Substitutions in a minibinder directed at an Oleiphilus polyketide cyclase

The target is a polyketide cyclase, or one domain of it, from an unclassified Oleiphilus. Its site is a largely hydrophobic surface of helices and loops, bordered by lysines.

Target sequence: MSVNTIKMKQIFNAPVSEVFATLSDHNTFGKICGINMSRVVDGADGANGLGSVREIKIGILPGFEETITEFKPDEFIQYKITKGSPIKNHVGELRFSEEGGATTLDYTIELESKIPLTTSIISKGLEQGISKGLQKYAQSL

Starting binder, 77 residues in three helices: MSAKDLAEALRALATFLFVVAALFKDTDPDEGRRFVEAVYEELLRYIENNPDLSEEEKERLKRLLEKIYREAMRELQ

The two are predicted to dock like this:
Amino acid sequence: MSVNTIKMKQIFNAPVSEVFATLSDHNTFGKICGINMSRVVDGADGANGLGSVREIKIGILPGFEETITEFKPDEFIQYKITKGSPIKNHVGELRFSEEGGATTLDYTIELESKIPLTTSIISKGLEQGISKGLQKYAQSL
Amino acid sequence: MSAKDLAEALRALATFLFVVAALFKDTDPDEGRRFVEAVYEELLRYIENNPDLSEEEKERLKRLLEKIYREAMRELQ
């Protein structure tokens, strides 16, 4: 058994409340990453909060859904693929901290090796692609 | 891995390739094309060198892989 872990870090010149509000909004997060995301189920304590579900669509292909499984305002978001998953135990985690009026995001994605030949290549593509979107957002601040 | 199992894995992989293509489409499409090419090449070698596949099965899987590749590259144009 092996787990591939993507680790990304991005600093934003903005308060954590602004960065968290932006990245926790499913439609906005999708736009930042360049991915077609839409909220399809509202969360119990906030539309984008715990238990909310977003659908990811790529052209005409079958999409998949991600569910927010942990949600701590201004601190932490965890999500998992819960429908249409091509892999098992995919987990994404966004950790926010603030220092000196700037926000640091530590974003990790864990993938299990059920796709052994291409796991490292796919992981690197996700890392670079997501990082470029986050960098572009950071530069806009 | 059987030909059927590999076909199912390739279809699942197509979703991730299209996600990666989408991530790069508006930021760095040349990098996106390099990723898709690298995945295609690795999978092609895996199919060609797979001792559990007949020549007919190899050809069928290579056609599937090529469809996935073309669709992902189309997203990057």

All structures and binding outcomes here are computational predictions, with no measurement behind them. Substituted positions always belong to the binder. Each mutant is made from and compared with the baseline, the best design so far, which changes only where stated.

1. Y to I at position 46, in helix 2, replaces a ring that grazes target L117. The substitution is predicted to be neutral. I46 only brushes target I115 and T118, so one marginal contact seems to be traded for another.

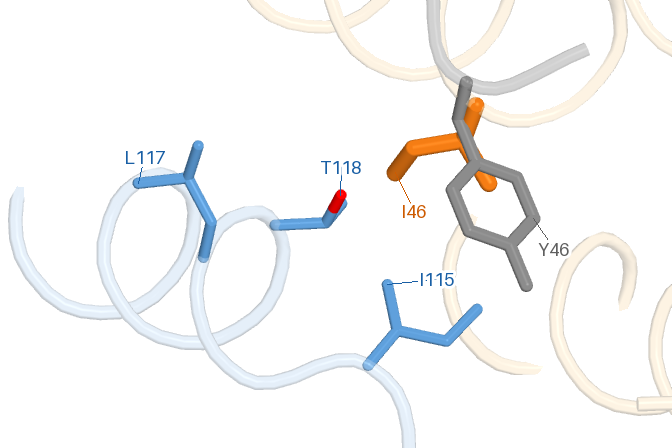
Y to I at position 46 near target I115, L117 and T118, with the old side chain gray, the new one orange and target residues blue. Here and below, any dashes link polar atoms that lie close in one sampled model; the text goes by what most predictions agree on, which may be fewer bonds.

2. F to Y at position 18, in helix 1, accompanies Y to F at position 46. The old residues lie against target I58 and L61 and, lightly, L117, respectively. The mutant outperforms in silico and becomes the baseline. Y18 keeps the same partners, while F46 settles on target I115. A less polar ring may suit that isoleucine, but either substitution could be responsible.

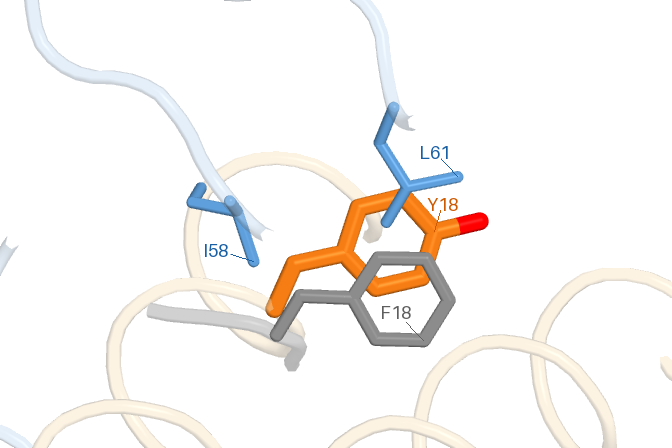
F to Y at position 18 with target I58 and L61.

3. A to I at position 12 and Y to W at position 18 enlarge helix 1 residues that meet target P86 and I87, and I58 and L61, respectively. The pair is predicted to be damaging. Both keep their partners, but binder F46 leaves target I115 and binder E31 loses a salt bridge to target K132. Extra bulk at either position may unsettle the fit.

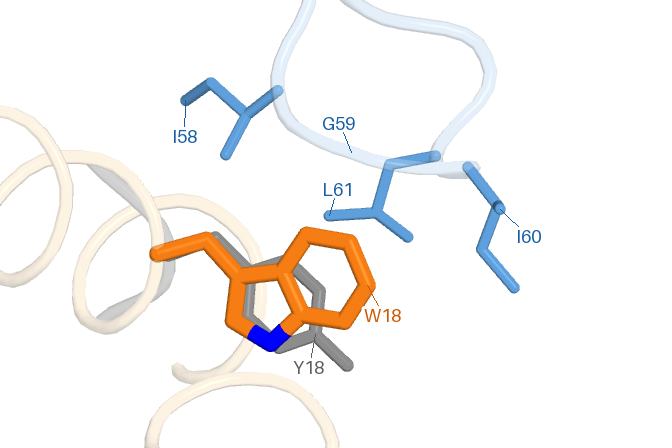
Y to W at position 18 with target I58, G59, I60 and L61.

4. Y to F at position 18 is combined with L to F at position 43, in helix 2. Y18 rests on target I58 and L61, and L43 on I115 and T118. This mutant underperforms severely in silico. F18 retains its partners, whereas F43 turns to target L117 and I121, and binder L6 loses target I115. Crowding at 43 is plausible, though the missing hydroxyl at 18 may also matter.

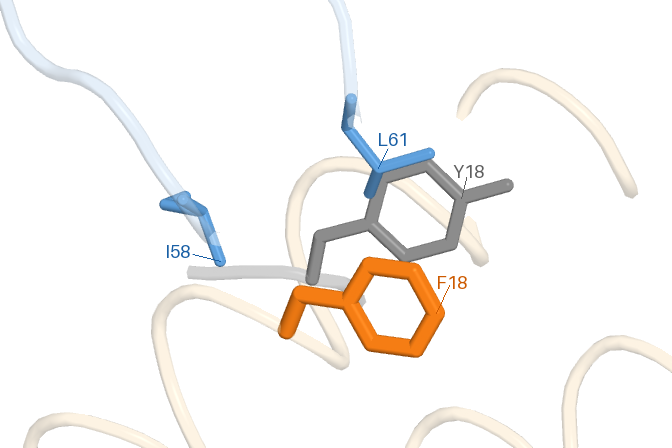
Y to F at position 18 beside target I58 and L61.

5. F to L at position 35, in helix 2, removes a ring lying across target I121, I122 and G125. The change is predicted to be strongly advantageous and is carried forward. L35 makes only faint contact, but binder R11 reaches target P86 and binder T15 hydrogen-bonds to target S85. A slimmer side chain may let helix 1 seat better.

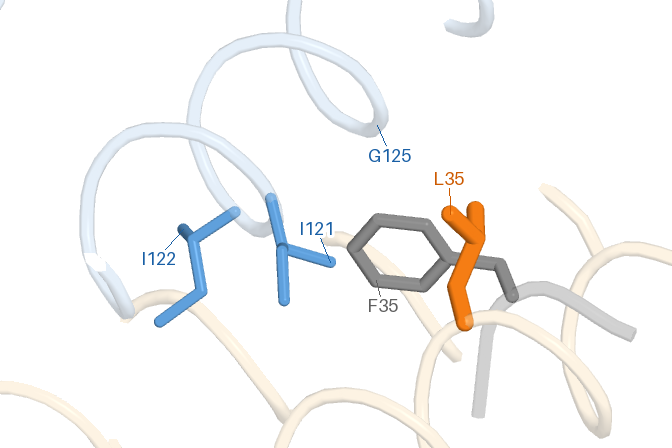
F to L at position 35 with target I121, I122 and G125.

6. F to L at position 16 is paired with L to Y at position 43. F16, in helix 1, nestles among target I81, I87, H90, L111 and L126, while L43 meets I115 and T118. In silico, the mutant underperforms. Y43 keeps those partners, but L16 gives up I81, H90 and L126 and picks up I122. Leucine may underfill the pocket, although its effect is not isolated.

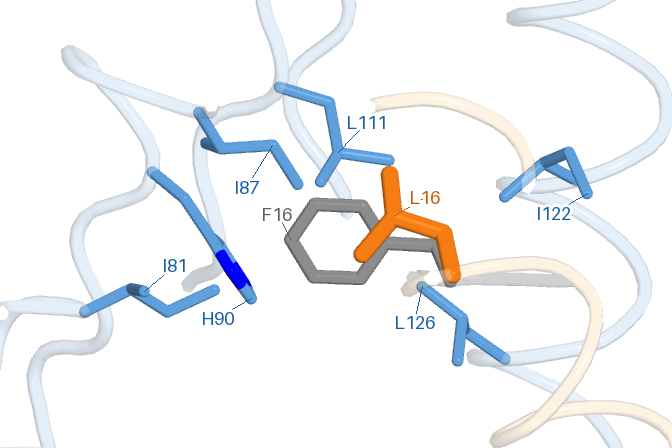
F to L at position 16 among target I81, I87, H90, L111, I122 and L126.

7. E to R at position 31, in helix 2, reverses the charge of a residue just within reach of target Q128. The substitution is predicted to be tolerated, without gain. R31 hydrogen-bonds to Q128, but such a peripheral bond probably offers little over bonding to water.

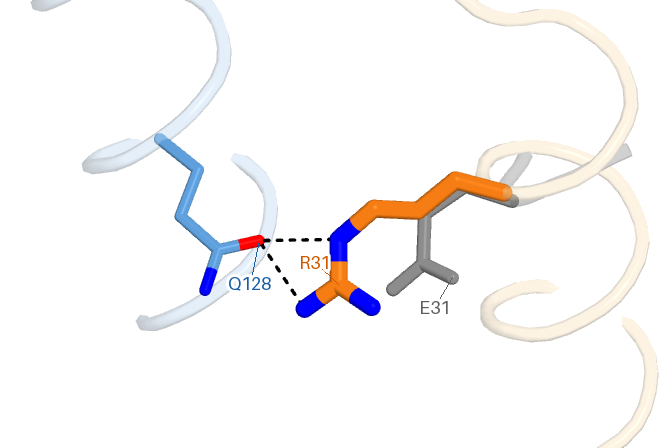
E to R at position 31 with target Q128.

8. V to I at position 19, in helix 1, enlarges a residue set against target I58, F64 and L126. The prediction is that this is damaging. I19 has the same neighbours, yet binder A12 loses target P86 and binder T27 loses target K132. The space appears too snug for the added carbon.

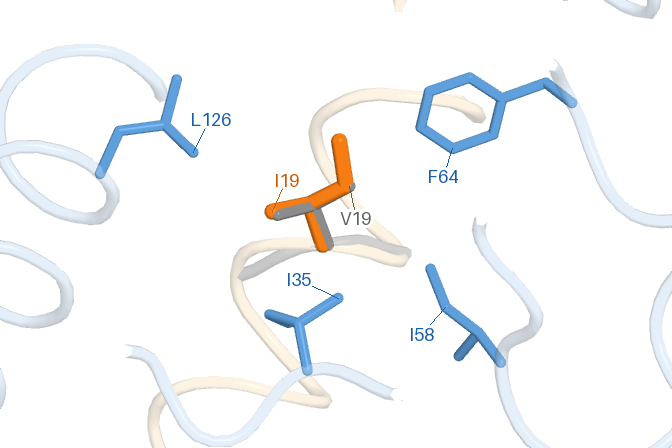
V to I at position 19 with target I35, I58, F64 and L126.

9. E to R at position 31 returns with K to R at position 67, in helix 3. E31 skims target Q128, and K67 has no persistent partner. The mutant performs on a par with the baseline in silico. R31 again bonds to Q128 but lies near the like-charged target K124, perhaps offsetting any benefit. R67 stays out of steady contact.

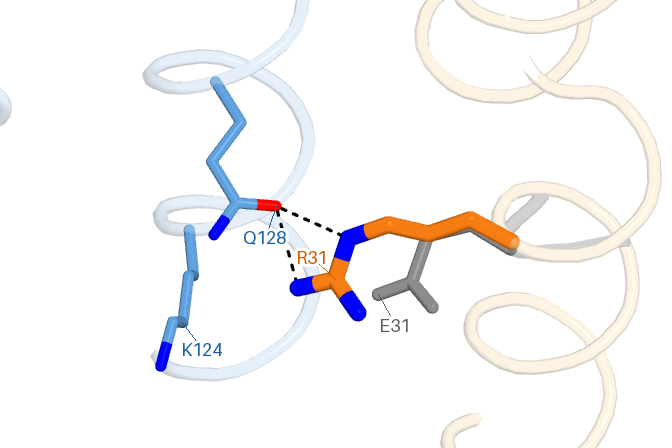
E to R at position 31 with target K124 and Q128.

10. Helix 1 receives E to D at position 8, L to V at position 10, A to Q at position 12 and L to Q at position 23. On the target, E8 meets P86, L10 grazes I115, A12 meets P86 and I87, and L23 sits among C33, I35, L126, G129 and I130. The set is predicted to be highly damaging. D8 and V10 keep their contacts, while Q12 loosens. Q23 hydrogen-bonds to the C33 backbone but loses L126 and I130. Polar amides probably suit these nonpolar spots poorly, though no single substitution can be blamed.

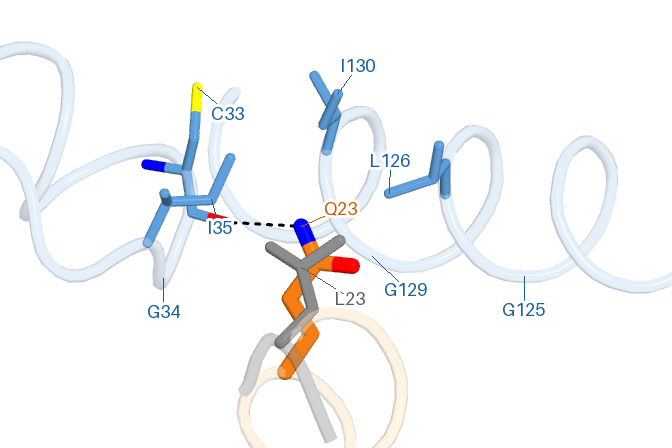
L to Q at position 23 among target C33, G34, I35, G125, L126, G129 and I130.

11. V to I at position 20, in helix 1, extends a side chain facing target G125 and L126. Predicted binding is essentially unchanged. I20 also reaches target I122, while binder E75 loses a hydrogen bond to the target G59 backbone. There appears to be room for either side chain.

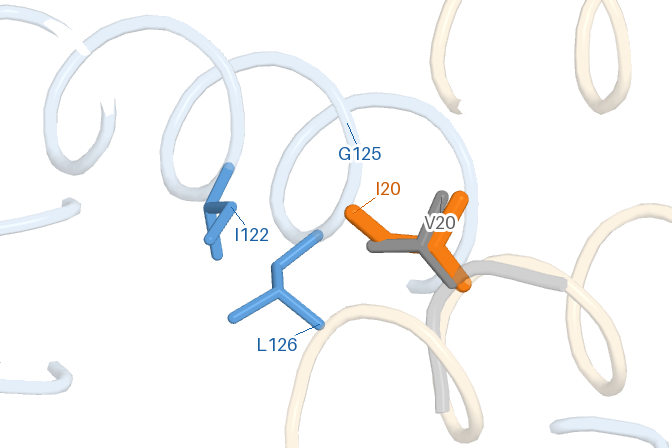
V to I at position 20 with target I122, G125 and L126.

12. L to E at position 6, early in helix 1, alters a residue resting on target I115. The mutant underperforms by a wide margin in silico. E6 finds no lasting partner, binder A9 also leaves I115, and binder E8 and R11 leave target P86. A charge beside this nonpolar loop probably loosens that end of the helix.

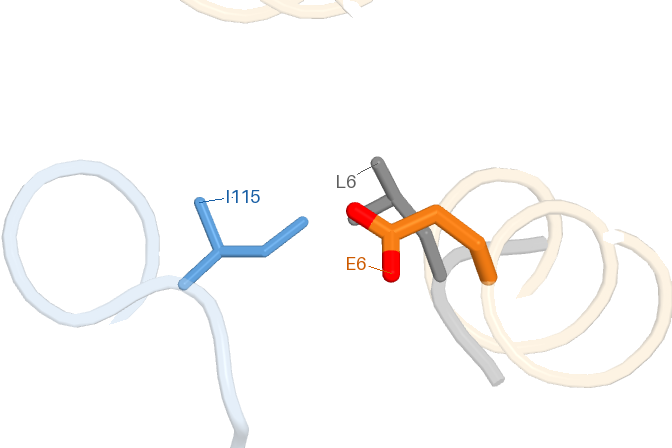
L to E at position 6 near target I115.

13. L to K at position 35 comes with E to K at position 71, in helix 3. L35 lightly touches target I121 and G125, and E71 lies on target L61. Both together are predicted to be tolerated, with no advantage. K35 lies along I121 and G125 and hydrogen-bonds to target Q128, while K71 stays on L61. Lysine's slender chain may stand in for leucine.

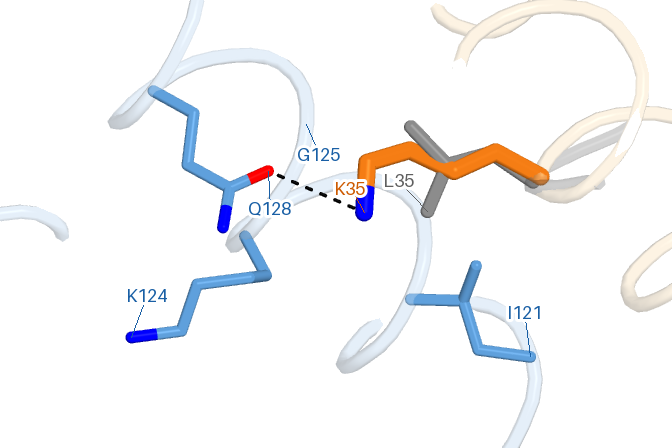
L to K at position 35 with target I121, K124, G125 and Q128.

14. V to Q at position 19 changes the residue bounded by target I58, F64 and L126. A large loss is predicted. Q19 keeps L126 and reaches target I35 but abandons I58 and F64. Being both longer and polar, glutamine likely fits this tight hydrophobic space even less well than isoleucine.

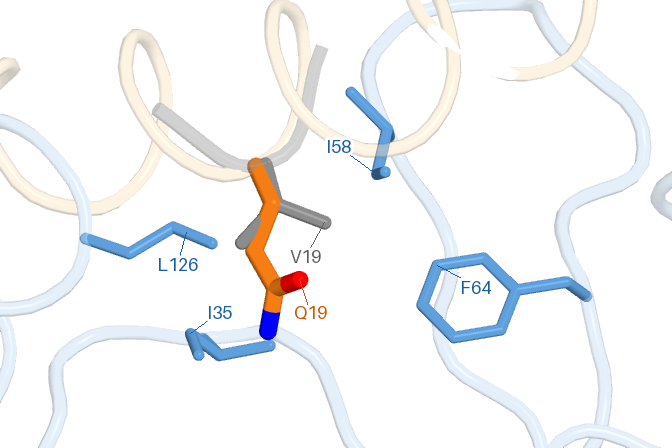
V to Q at position 19 with target I35, I58, F64 and L126.

15. This mutant combines L to T at position 13, V to I at position 20, V to L at position 39 and K to R at position 67. In helix 1, L13 contacts target I115, T118 and I122, and V20 contacts G125 and L126. In helix 2, V39 meets target T118 and I121, while K67 in helix 3 is unengaged. It outperforms in silico and becomes the baseline. The binder shifts on the target: T13 keeps I115 and T118, I20 keeps G125, L39 meets T118 and I122, and R67 reaches I60. Binder L6 leaves target I115. L39 may fill space vacated at 13, but the gain belongs to the whole set.

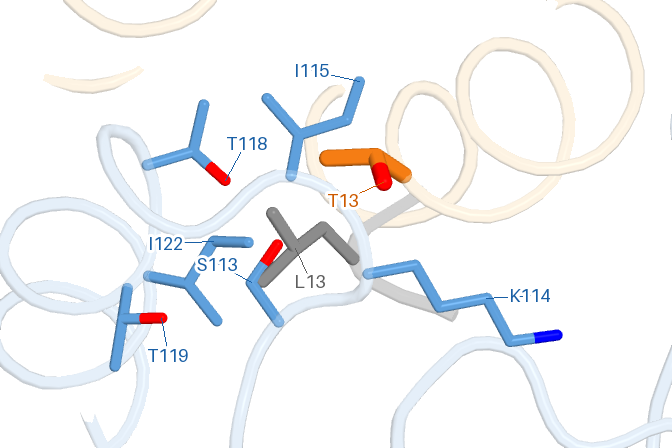
L to T at position 13 with target S113, K114, I115, T118, T119 and I122.

16. A to V at position 14, in helix 1, is joined by L to P at position 43. A14 just reaches target L61, and L43 now only skims I115 and T118. The combination is predicted to be severely damaging. V14 sits more firmly on L61, but P43 has no stable contact and binder T13 loses target I115. Proline probably distorts helix 2, though the valine is not tested alone.

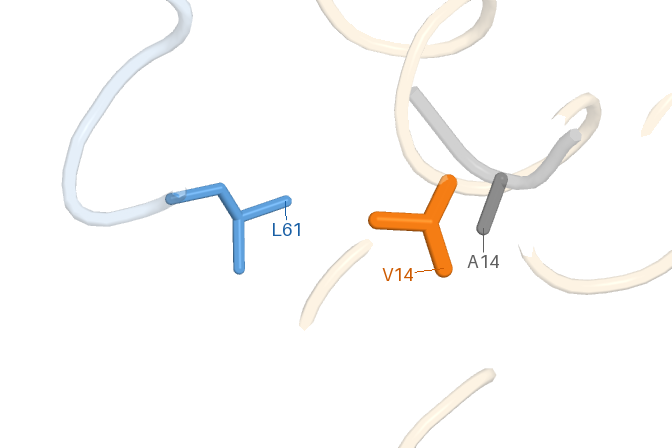
A to V at position 14 beside target L61.

17. F to L at position 46 replaces the ring resting on target I115. In silico, the mutant underperforms markedly. L46 still meets I115, but binder T13 loses it and binder A12 loses target K114. The ring may support this particular arrangement, since isoleucine could replace tyrosine in the starting design.

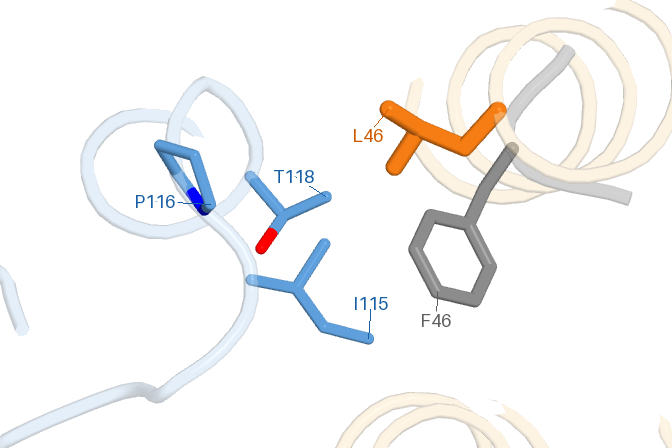
F to L at position 46 with target I115, P116 and T118.

18. L to E at position 35 alters a residue that now leans on target K124. The substitution is predicted to make little difference. E35 forms a salt bridge with K124 and touches target G125. The cost of shedding water may cancel the attraction, at a position that accepts either charge.

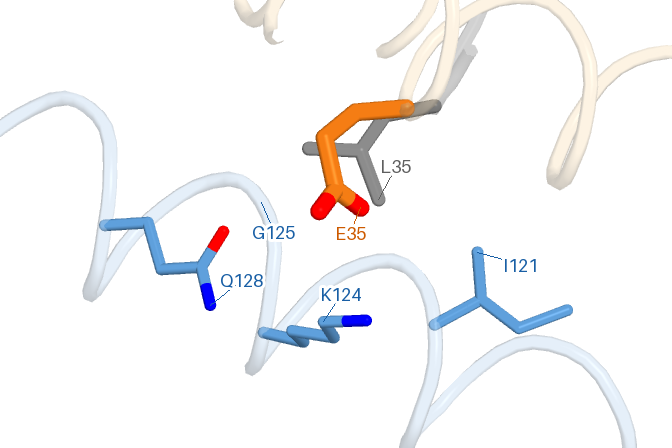
L to E at position 35 with target I121, K124, G125 and Q128.

The best design is mutant 15, which greatly outperforms the start in silico and has a confidently modelled interface. It carries T13, Y18, I20, L35, L39, F46 and R67.

Final sequence: MSAKDLAEALRATATFLYVIAALFKDTDPDEGRRLVEALYEELLRFIENNPDLSEEEKERLKRLLERIYREAMRELQ

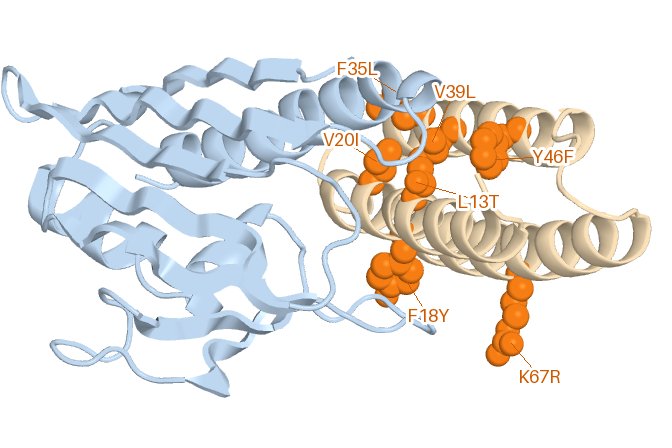
The final complex, with the target pale blue, the binder pale orange and side chains that differ from the start as orange spheres.

The predictions favor a hydrophobic core on helix 1: binder F16 against target P86, I87, I122 and L126, a compact V19, V or I at 20 over target G125, and L23 between target I35 and I130. Binder A12 by target P86, Y18 by target I58, and the pairing of T13 with L39 around target T118 are also preferred, although the evidence for these, F16 and L23 comes from combined substitutions. On helix 2, the final arrangement favors phenylalanine at 46 against target I115, and position 35 does better with a slender side chain than with phenylalanine. At the edge, binder D28 keeps its salt bridge to target K132, but new polar contacts from 31 or 35 bring no predicted gain.

The predictions argue against isoleucine or glutamine at 19, leucine at 46, and glutamate at 6 where it faces target I115. Less certainly, they disfavor larger residues at 12, tryptophan at 18, leucine at 16, glutamine at 23, and aromatic residues or proline at 43.